The target is the small subunit of a bacterial anthranilate 1,2-dioxygenase.

Target sequence: MITDTANEIRAIDDLLGRYSRVLDDQDWEQWPDLFAQECSYTVHTLDNIQRDLPLAYMYDDNRARVLDRIKFITEVWAGTIEPYRTRHVTQRTEAASLDGARWTIRSNFQVSFTENDSLSGLLATGYYEDVVELTTDGARFTSRAVRLDSMPARYLVYPL

Starting minibinder sequence: MSKEKKRARKFAKKQLKIVRKYLNAPPDAEYEIYVYPGSDGNSYTVFVIIMKKIFDFYFDIDDN

Structure prediction before any mutation:
Amino acid sequence: MITDTANEIRAIDDLLGRYSRVLDDQDWEQWPDLFAQECSYTVHTLDNIQRDLPLAYMYDDNRARVLDRIKFITEVWAGTIEPYRTRHVTQRTEAASLDGARWTIRSNFQVSFTENDSLSGLLATGYYEDVVELTTDGARFTSRAVRLDSMPARYLVYPL
Amino acid sequence: MSKEKKRARKFAKKQLKIVRKYLNAPPDAEYEIYVYPGSDGNSYTVFVIIMKKIFDFYFDIDDN
Repeated sequence: MITDTANEIRAIDDLLGRYSRVLDDQDWEQWPDLFAQECSYTVHTLDNIQRDLPLAYMYDDNRARVLDRIKFITEVWAGTIEPYRTRHVTQRTEAASLDGARWTIRSNFQVSFTENDSLSGLLATGYYEDVVELTTDGARFTSRAVRLDSMPARYLVYPL
Repeated sequence: MSKEKKRARKFAKKQLKIVRKYLNAPPDAEYEIYVYPGSDGNSYTVFVIIMKKIFDFYFDIDDN
């Protein structure tokens, strides 16, 4: 018998899967829809966090900046930086309810990249630290913090 | 250029110094700085590009 907790986990896993698909399909206009009204999206190497350094690869600390990131991909970086495709492989490793409607989630990830007709390479490895809100409409991120094990292998233009 | 954009460029140069130290960048490493107004009307997004890395900062007009 599936419990109510199992239903919340299913909604969370649906969000996690949609995130990977949206990015890998490059459906840029759908990426901000994965986030709540109050949200953040950050990308740091783990050593930057541990050393309390101010260096982020991406630092969107509110919804306006999440929306601006799509503008940067389509208007600033297009034609300037070599385009690439990504493939996310992720595994949720922890889920904990804060108050039933908000959950903390930890996930491991690996993202590969492919440029034009080249062989694929490893873009980044690390883990996500997420806070997710659940509503009747499903799950959305109130925060996603990407913790990179090392610097990305190339110019990082698209969200991880 | 506006006064605020000039302040954002000054901020970017300070961040570049931090980035160069973190990367142990060679003294002659090429860099670029891009400064773009935020859609919220009270900030700039600042990109510091060096050694095939793009670092992202924001400059809040009221906090700086």

Every structure and every effect on binding described here is a computational prediction, not a measurement.

## Design 1

The starting binder, our first baseline, receives Y36S, K52V, I54S and F57W. The result ranks far worse, and no reliable bound structure emerges. In the baseline, binder Y36 rests on target V76, K52 on target Y155, I54 on target W77 and Y155, and F57 on target L55. The small, polar serines probably leave these hydrophobic surfaces poorly covered, but no single edit can be blamed.

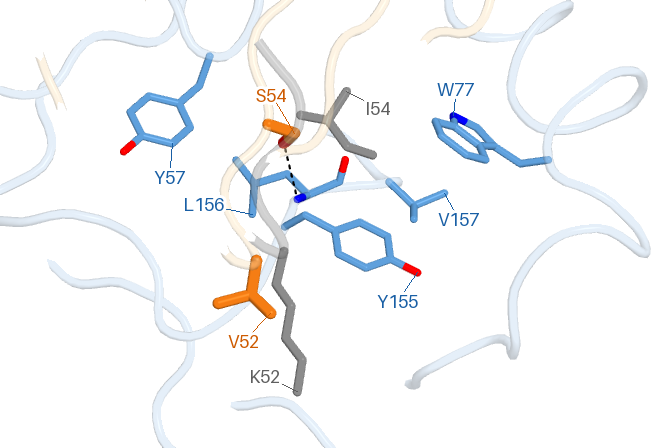
I54S and K52V near target W77 and Y155, with old side chains in gray, new ones in orange and target residues in blue. In every panel, a dashed line is a polar contact in that particular model; some don't hold up in repeat predictions, and the text doesn't count them.

## Design 2

With Q15L in the helix and K53Q in the third strand, predicted affinity increases. Binder K53 lies against target Y57 and M151. Glutamine preserves that packing, while its amide adds hydrogen bonds to target Y57 and the backbone of P152. Position 15 makes no lasting contact before or after, so K53Q is the likelier contributor, although it is not tested alone. Both edits enter the baseline.

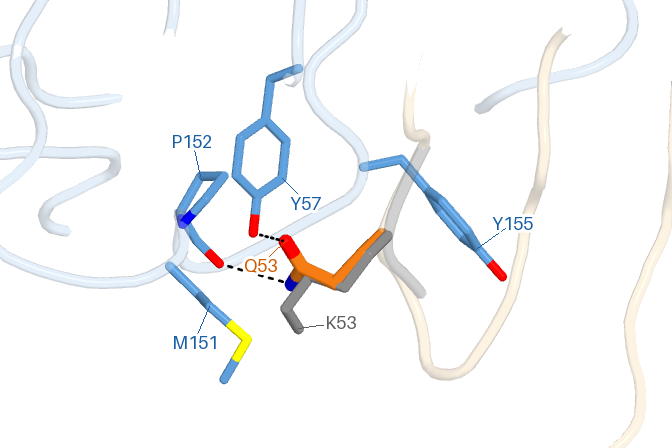
K53Q beside target Y57, M151 and P152.

## Design 3

Y22R, Q53F and D56L together rank far worse. The binder can no longer be placed with confidence, so we reason from the old contacts. Helix residue Y22 hydrogen-bonds to target T45, D47 and N48, and D56 in the third strand forms salt bridges with target R65 and R69. Arginine is a poor mimic of the tyrosine ring, and the hydrocarbon side chains at 53 and 56 cannot make their predecessors' polar bonds. The baseline stands.

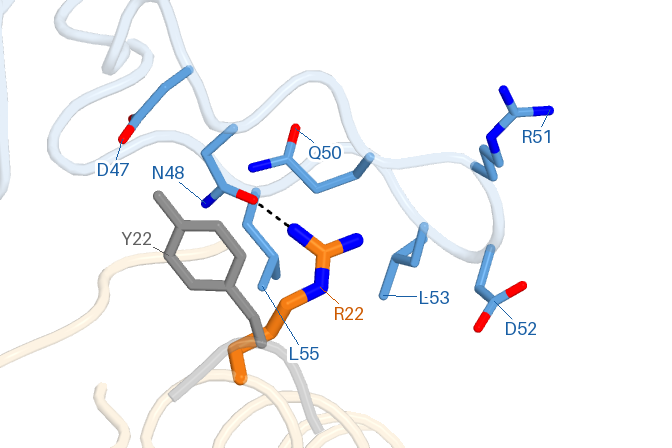
Y22R among target D47, N48, R51, L53 and L55.

## Design 4

This design combines L23E, Y36H, P37Q and Q53I. It is predicted to bind far worse, gives no dependable complex and is discarded. Glutamate puts a charge where binder L23 meets the nonpolar target M151, and histidine replaces the larger ring that covers target V76. Isoleucine cannot supply the side-chain hydrogen bonds of binder Q53. Any of these could matter, as could the loss of the rigid binder P37, though it only grazes target K71.

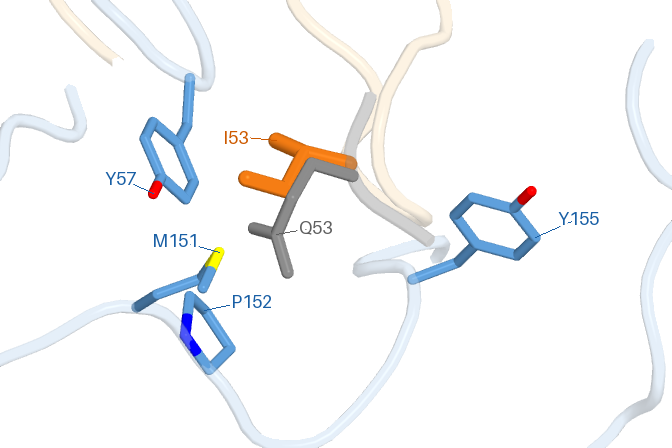
Q53I near target Y57, M151 and P152.

## Design 5

The edits are Y22F, Y36V and F47M, and the modelled interface deteriorates sharply. Without its hydroxyl, binder residue 22 still lies on target L53 and L55 but loses its hydrogen bonds to target T45, D47 and N48. In the second strand, F47 spans target F72 and W77, whereas methionine reaches only W77. Binder V36 picks up a contact with target F72, apparently too little to compensate. None of the edits is kept.

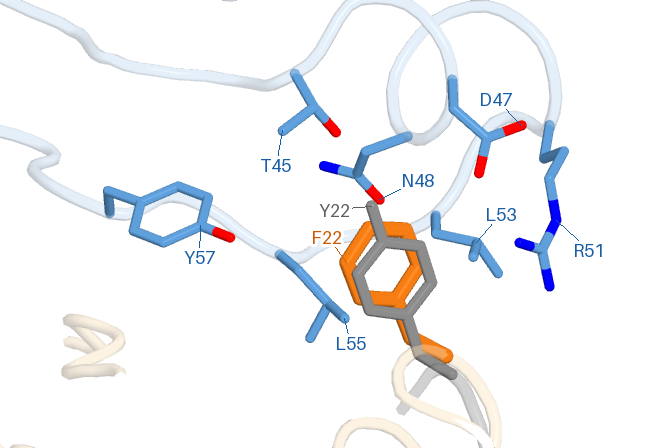
Y22F beside target T45, D47, N48, L53 and L55.

## Design 6

Introducing V19I, D56Q and Y58K gives a design that ranks better. Binder D56 pairs with target R65 and R69, but also sits near the like-charged target D60. Neutral glutamine gives up the salt bridges and hydrogen-bonds to both D60 and R69. Farther along the strand, binder K58 forms a salt bridge with target D61, while the larger I19 in the helix settles onto target L55. A better match to this acidic stretch of the target plausibly contributes. All three edits join the baseline.

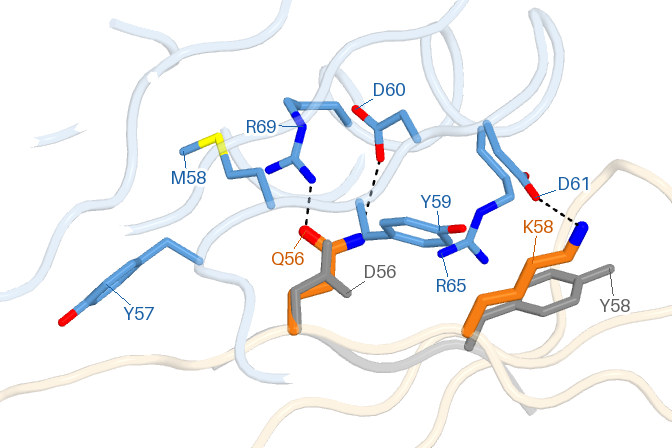
D56Q and Y58K with target D60, D61, R65 and R69.

## Design 7

F47V and Q53L come next, and predicted affinity decreases greatly. Valine at 47, like methionine earlier, touches target W77 but misses F72. Leucine at 53 fits against target Y57, M151 and P152, yet makes none of glutamine's hydrogen bonds. The result suggests that hydrophobic character alone does not replace an aromatic ring's reach or an amide's bonding, though their shares cannot be separated. Both edits are dropped.

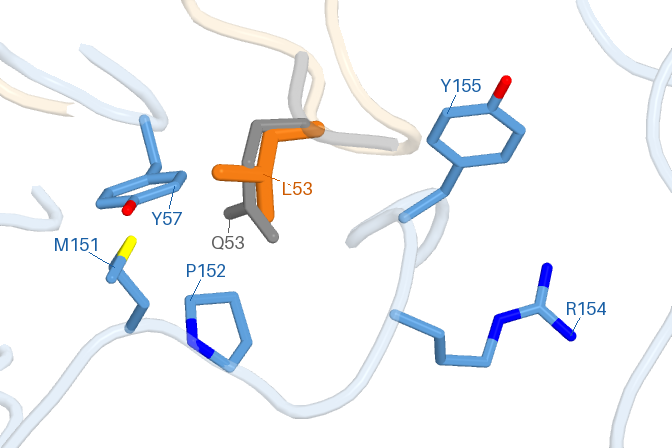
Q53L against target Y57, M151 and P152.

## Design 8

A binder carrying I18L, Y44E, Q53Y and F55K ranks far worse, with no trustworthy binding geometry. In the baseline, binder I18 covers target P54 and L55, and binder F55 covers target L55 and Y57. Lysine may disrupt this hydrophobic cluster, and tyrosine may be too bulky to bond as Q53 does. Binder Y44 makes only marginal contact to begin with. The baseline is retained.

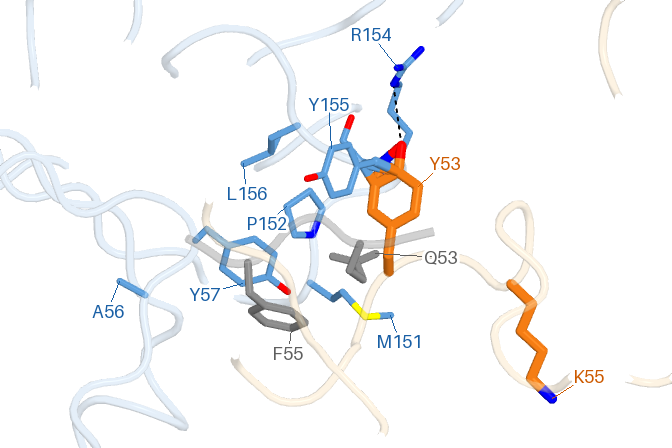
Q53Y and F55K near target A56, Y57, M151 and P152.

## Design 9

After R20I, I49K, K52G and F57Q, the modelled interface improves. Binder residue 57 trades packing on target L55 for a hydrogen bond to the backbone of P54 and contact with Y59. Binder L15 now rests on target P54 and L55, perhaps using room the ring has vacated.

Elsewhere, binder K49 keeps contact with target Y155 but loses W77. Glycine in the loop at 52 retains the backbone hydrogen bond to Y155 without the packing, and position 20 stays off the interface. All four edits are carried forward.

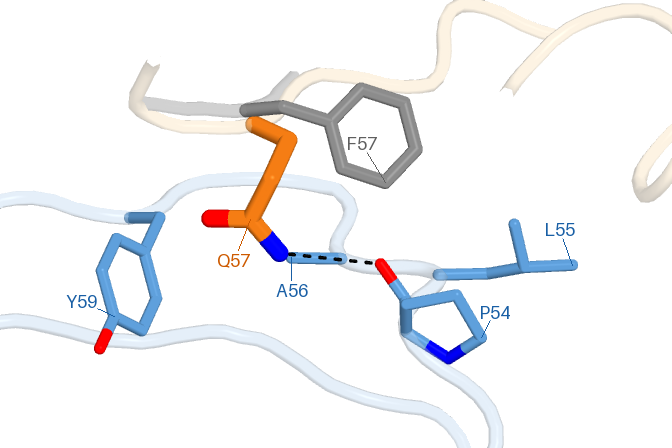
F57Q beside target P54, L55 and Y59.

## Design 10

L15A, Y22F and Q57K yield a binder that is predicted to bind worse. Alanine is too short to maintain the contacts with target P54 and L55, and binder I18 loses them too. Lysine at 57 gives up the hydrogen bond to P54. Binder F22 gains a backbone hydrogen bond to target R51 but forfeits the bonds to D47 and N48. The hold on this region seems to loosen as a whole, and the edits are set aside.

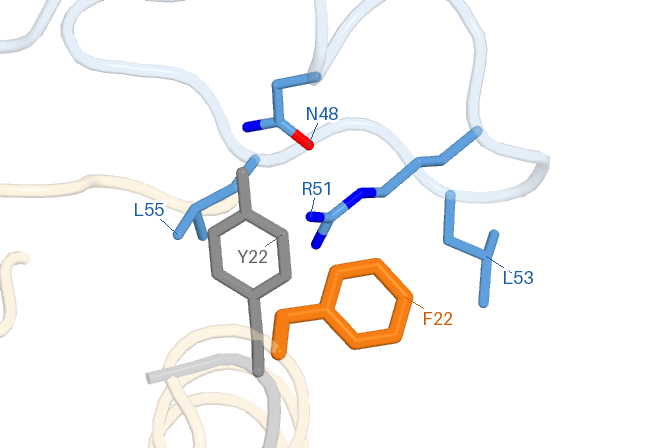
Y22F near target N48, R51, L53 and L55, with the old binder superimposed on the new pose.

## Design 11

Here I19V and Q57F restore starting residues, alongside Y36K. Predicted affinity decreases. Binder F57 returns to target L55, the hydrogen bond to target P54 disappears, and binder L15 loses both partners, which supports the idea that the ring competes with L15 for space. The shorter V19 only brushes target L55. Binder K36 still reaches target F72 and V76, so its contacts reveal little about its effect. The baseline stays.

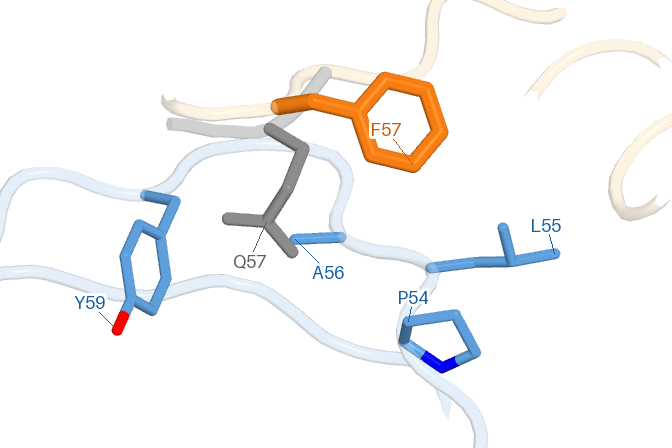
Q57F with target P54, L55 and Y59.

## Design 12

R9L and I20R leave predicted affinity essentially unchanged. Neither helix position holds a steady contact with the target, whether charged or hydrophobic, although binder L15 slips off target L55. Since I20R undoes an edit from design 9 at no evident cost, that earlier gain probably owes little to position 20. Neither edit is adopted.

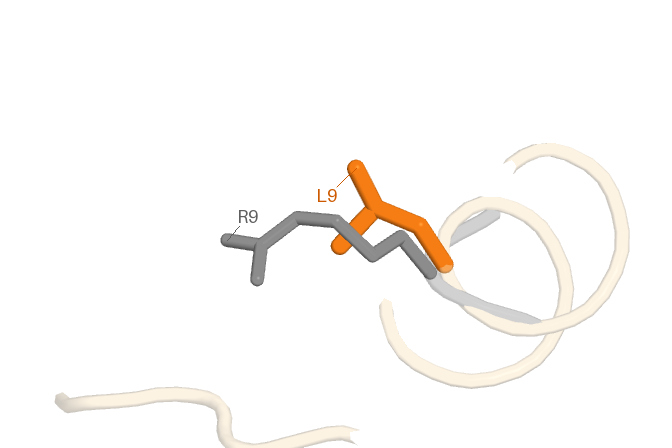
R9L, with no target residue near enough to be drawn.

## Design 13

The combination of P37N, F47L, F55Y and Q57I ranks far worse. Leucine is another replacement at 47 that keeps target W77 and loses F72. Isoleucine at 57 makes no lasting contact, and binder L15 and I18 both come away from target L55. The partners of binder residues 37 and 55 do not change, so the losses around 47 and 57 offer the more visible explanation. The edits are rejected.

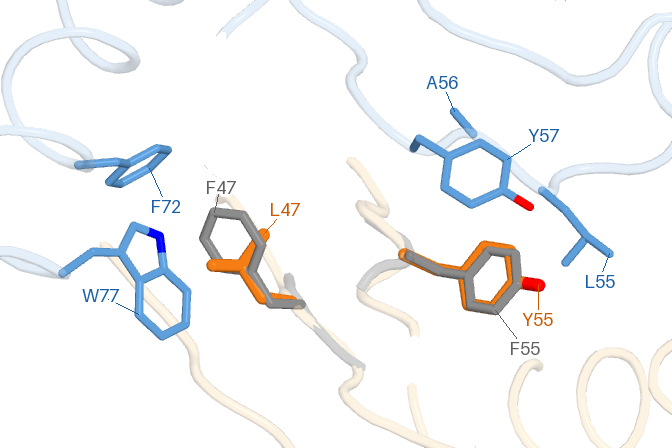
F55Y and F47L with target L55, Y57, F72 and W77.

## Design 14

With Y22F, S39E, Q53H and F55W, the modelled interface deteriorates. In a binder loop, S39 donates a side-chain hydrogen bond to target D68; glutamate keeps only the backbone bond and brings like charges together. Binder F22 again lacks the bonds to target D47 and N48, and H53 bonds to target Y57 but not P152. Binder W55 extends to target M151, seemingly without offsetting these costs. Nothing is carried forward.

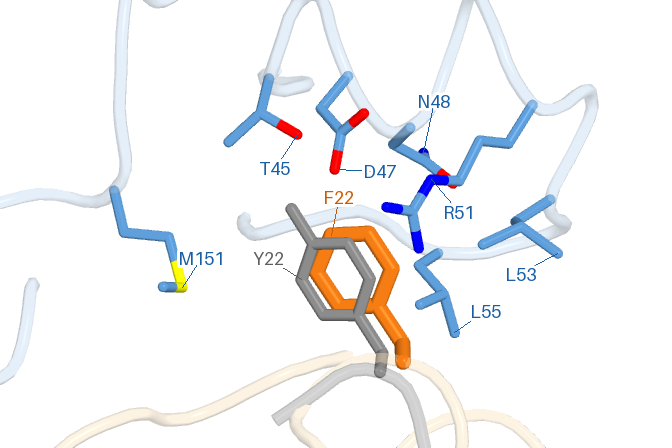
Y22F among target D47, N48, R51, L53 and L55.

## Design 15

Pairing Y44D with Q53L decreases predicted affinity. Binder residue 44, previously at the fringe of the interface, gains a backbone hydrogen bond to target R65. Leucine at 53 touches target M151 and P152 but loses Y57 and the hydrogen bond to P152. As in design 7, the missing amide is a reasonable suspect, though binder Y36 also parts from target F72. The baseline is unchanged.

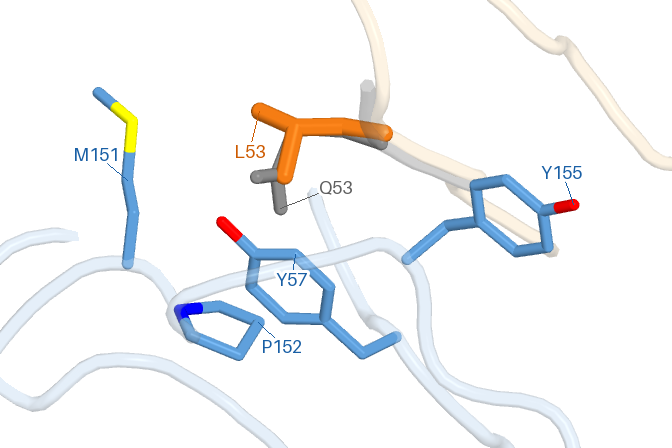
Q53L near target Y57, M151, P152 and Y155.

## Design 16

Q53I and F55K both alter the third strand, and the design ranks worse. Lysine at 55 still lies along target L55 and Y57, and even hydrogen-bonds to target N48 and the L55 backbone. However, isoleucine at 53 retains only packing on Y57, binder L23 leaves target M151, and binder G52 loses its backbone bond to target Y155. The new hydrogen bonds apparently do not repay the lost grip on this target loop, and neither edit is kept.

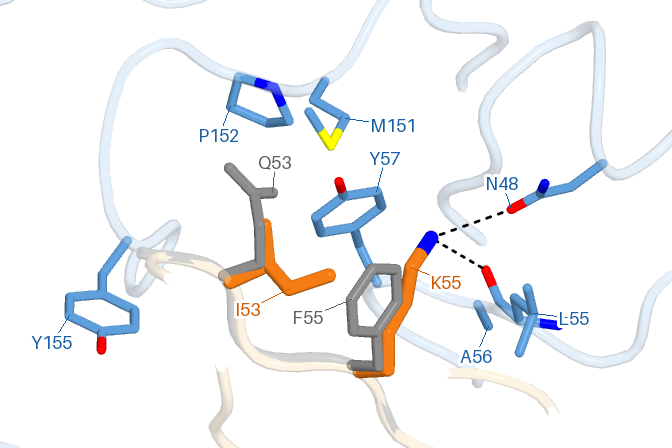
F55K and Q53I with target N48, L55, Y57, M151 and Y155.

## Design 17

The binder with T45Y, I54V and F55Y is predicted to bind worse. Tyrosine at 45, in the second strand, hydrogen-bonds to target D68 and the R65 backbone and packs against both. Against these gains, the shorter valine at 54 no longer reaches target W77, and binder L15 and I18 lose target L55. Binder Y55 keeps its partners, as in design 13. Lost hydrophobic packing may outweigh the additions, and the baseline remains.

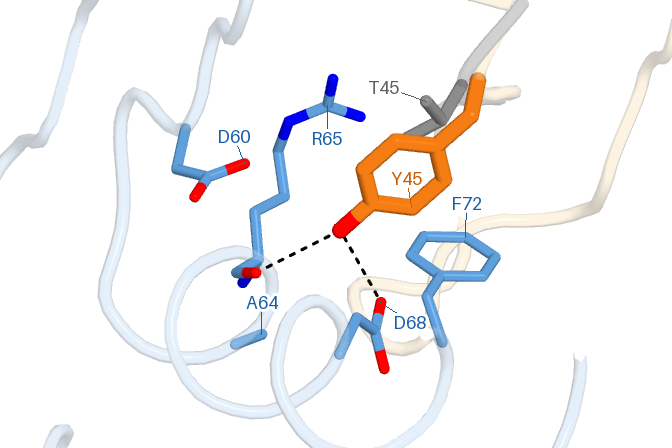
Binder edit T45Y beside target R65, D68 and F72.

## Design 18

I18V, I19Y, D40L and Q56V make the modelled interface deteriorate severely. Valine at 56 preserves the backbone pairing with target A56 but cannot make glutamine's hydrogen bonds to target R69 and the backbones of Y57 and Y59. Leucine at 40 exchanges a hydrogen bond to target N62 for contact with A64. In the helix, Y19 stays on target L55 while V18 scarcely reaches it, and Y22 loses its bond to target N48. The cost is probably shared, and the edits are discarded.

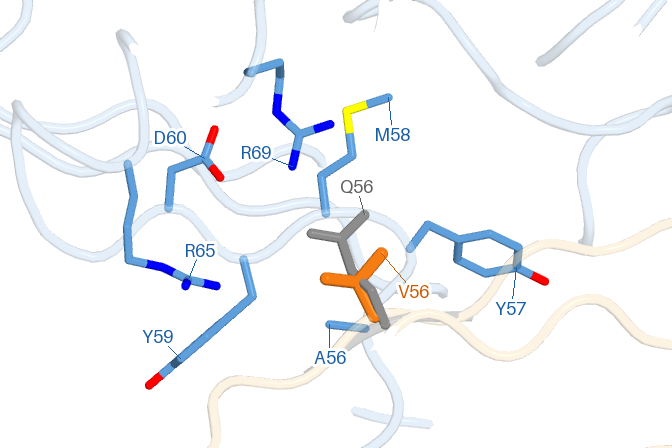
Q56V with target A56, Y57, M58, Y59 and R69.

## The best design and its lessons

Design 9 is the best overall and ranks far better than the start. It carries Q15L, V19I, R20I, I49K, K52G, K53Q, D56Q, F57Q and Y58K.

Final sequence: MSKEKKRARKFAKKLLKIIIKYLNAPPDAEYEIYVYPGSDGNSYTVFVKIMGQIFQQKFDIDDN

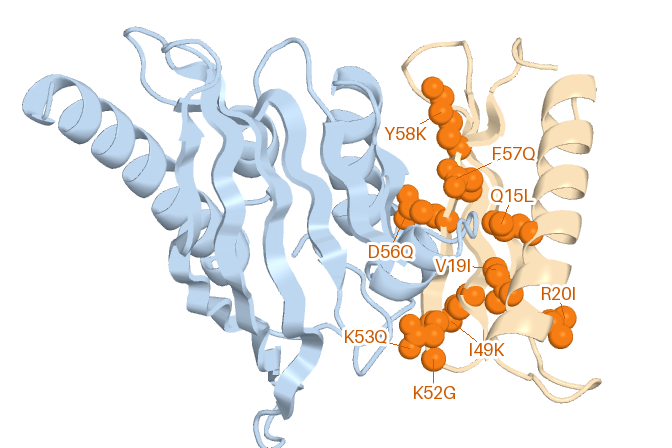
The final complex, with the target in pale blue, the binder in pale orange and side chains that differ from the start as orange spheres.

The predictions favor a binder whose third strand pairs with the target backbone at A56 and adds well-placed polar side chains. Glutamine at 53 links target Y57 and P152, glutamine at 56 bonds to the target strand and R69 without repelling D60, and glutamine at 57 reaches the target P54 backbone. Lysine at 58 complements target D61, and serine at loop position 39 suits target D68.

On either side of this strand, they favor hydrophobic side chains large enough to reach their partners. Binder L15, I18, I19 and F55 gather around target L55, joined by Y22, whose hydroxyl bonds to target D47 and N48, while binder L23 covers target M151. On the other side, binder F47 spans target F72 and W77, supported by binder Y34, Y36 and I54. Binder positions 9 and 20 appear tolerant.

Because the edits come in groups, each positional preference is an inference. Taken together, the predictions argue against removing the hydroxyl at binder position 22, replacing the ring at 47, shortening the hydrophobic contact residues, placing acids at 39 or 56, or exchanging the glutamines at 53, 56 and 57 for hydrophobic side chains.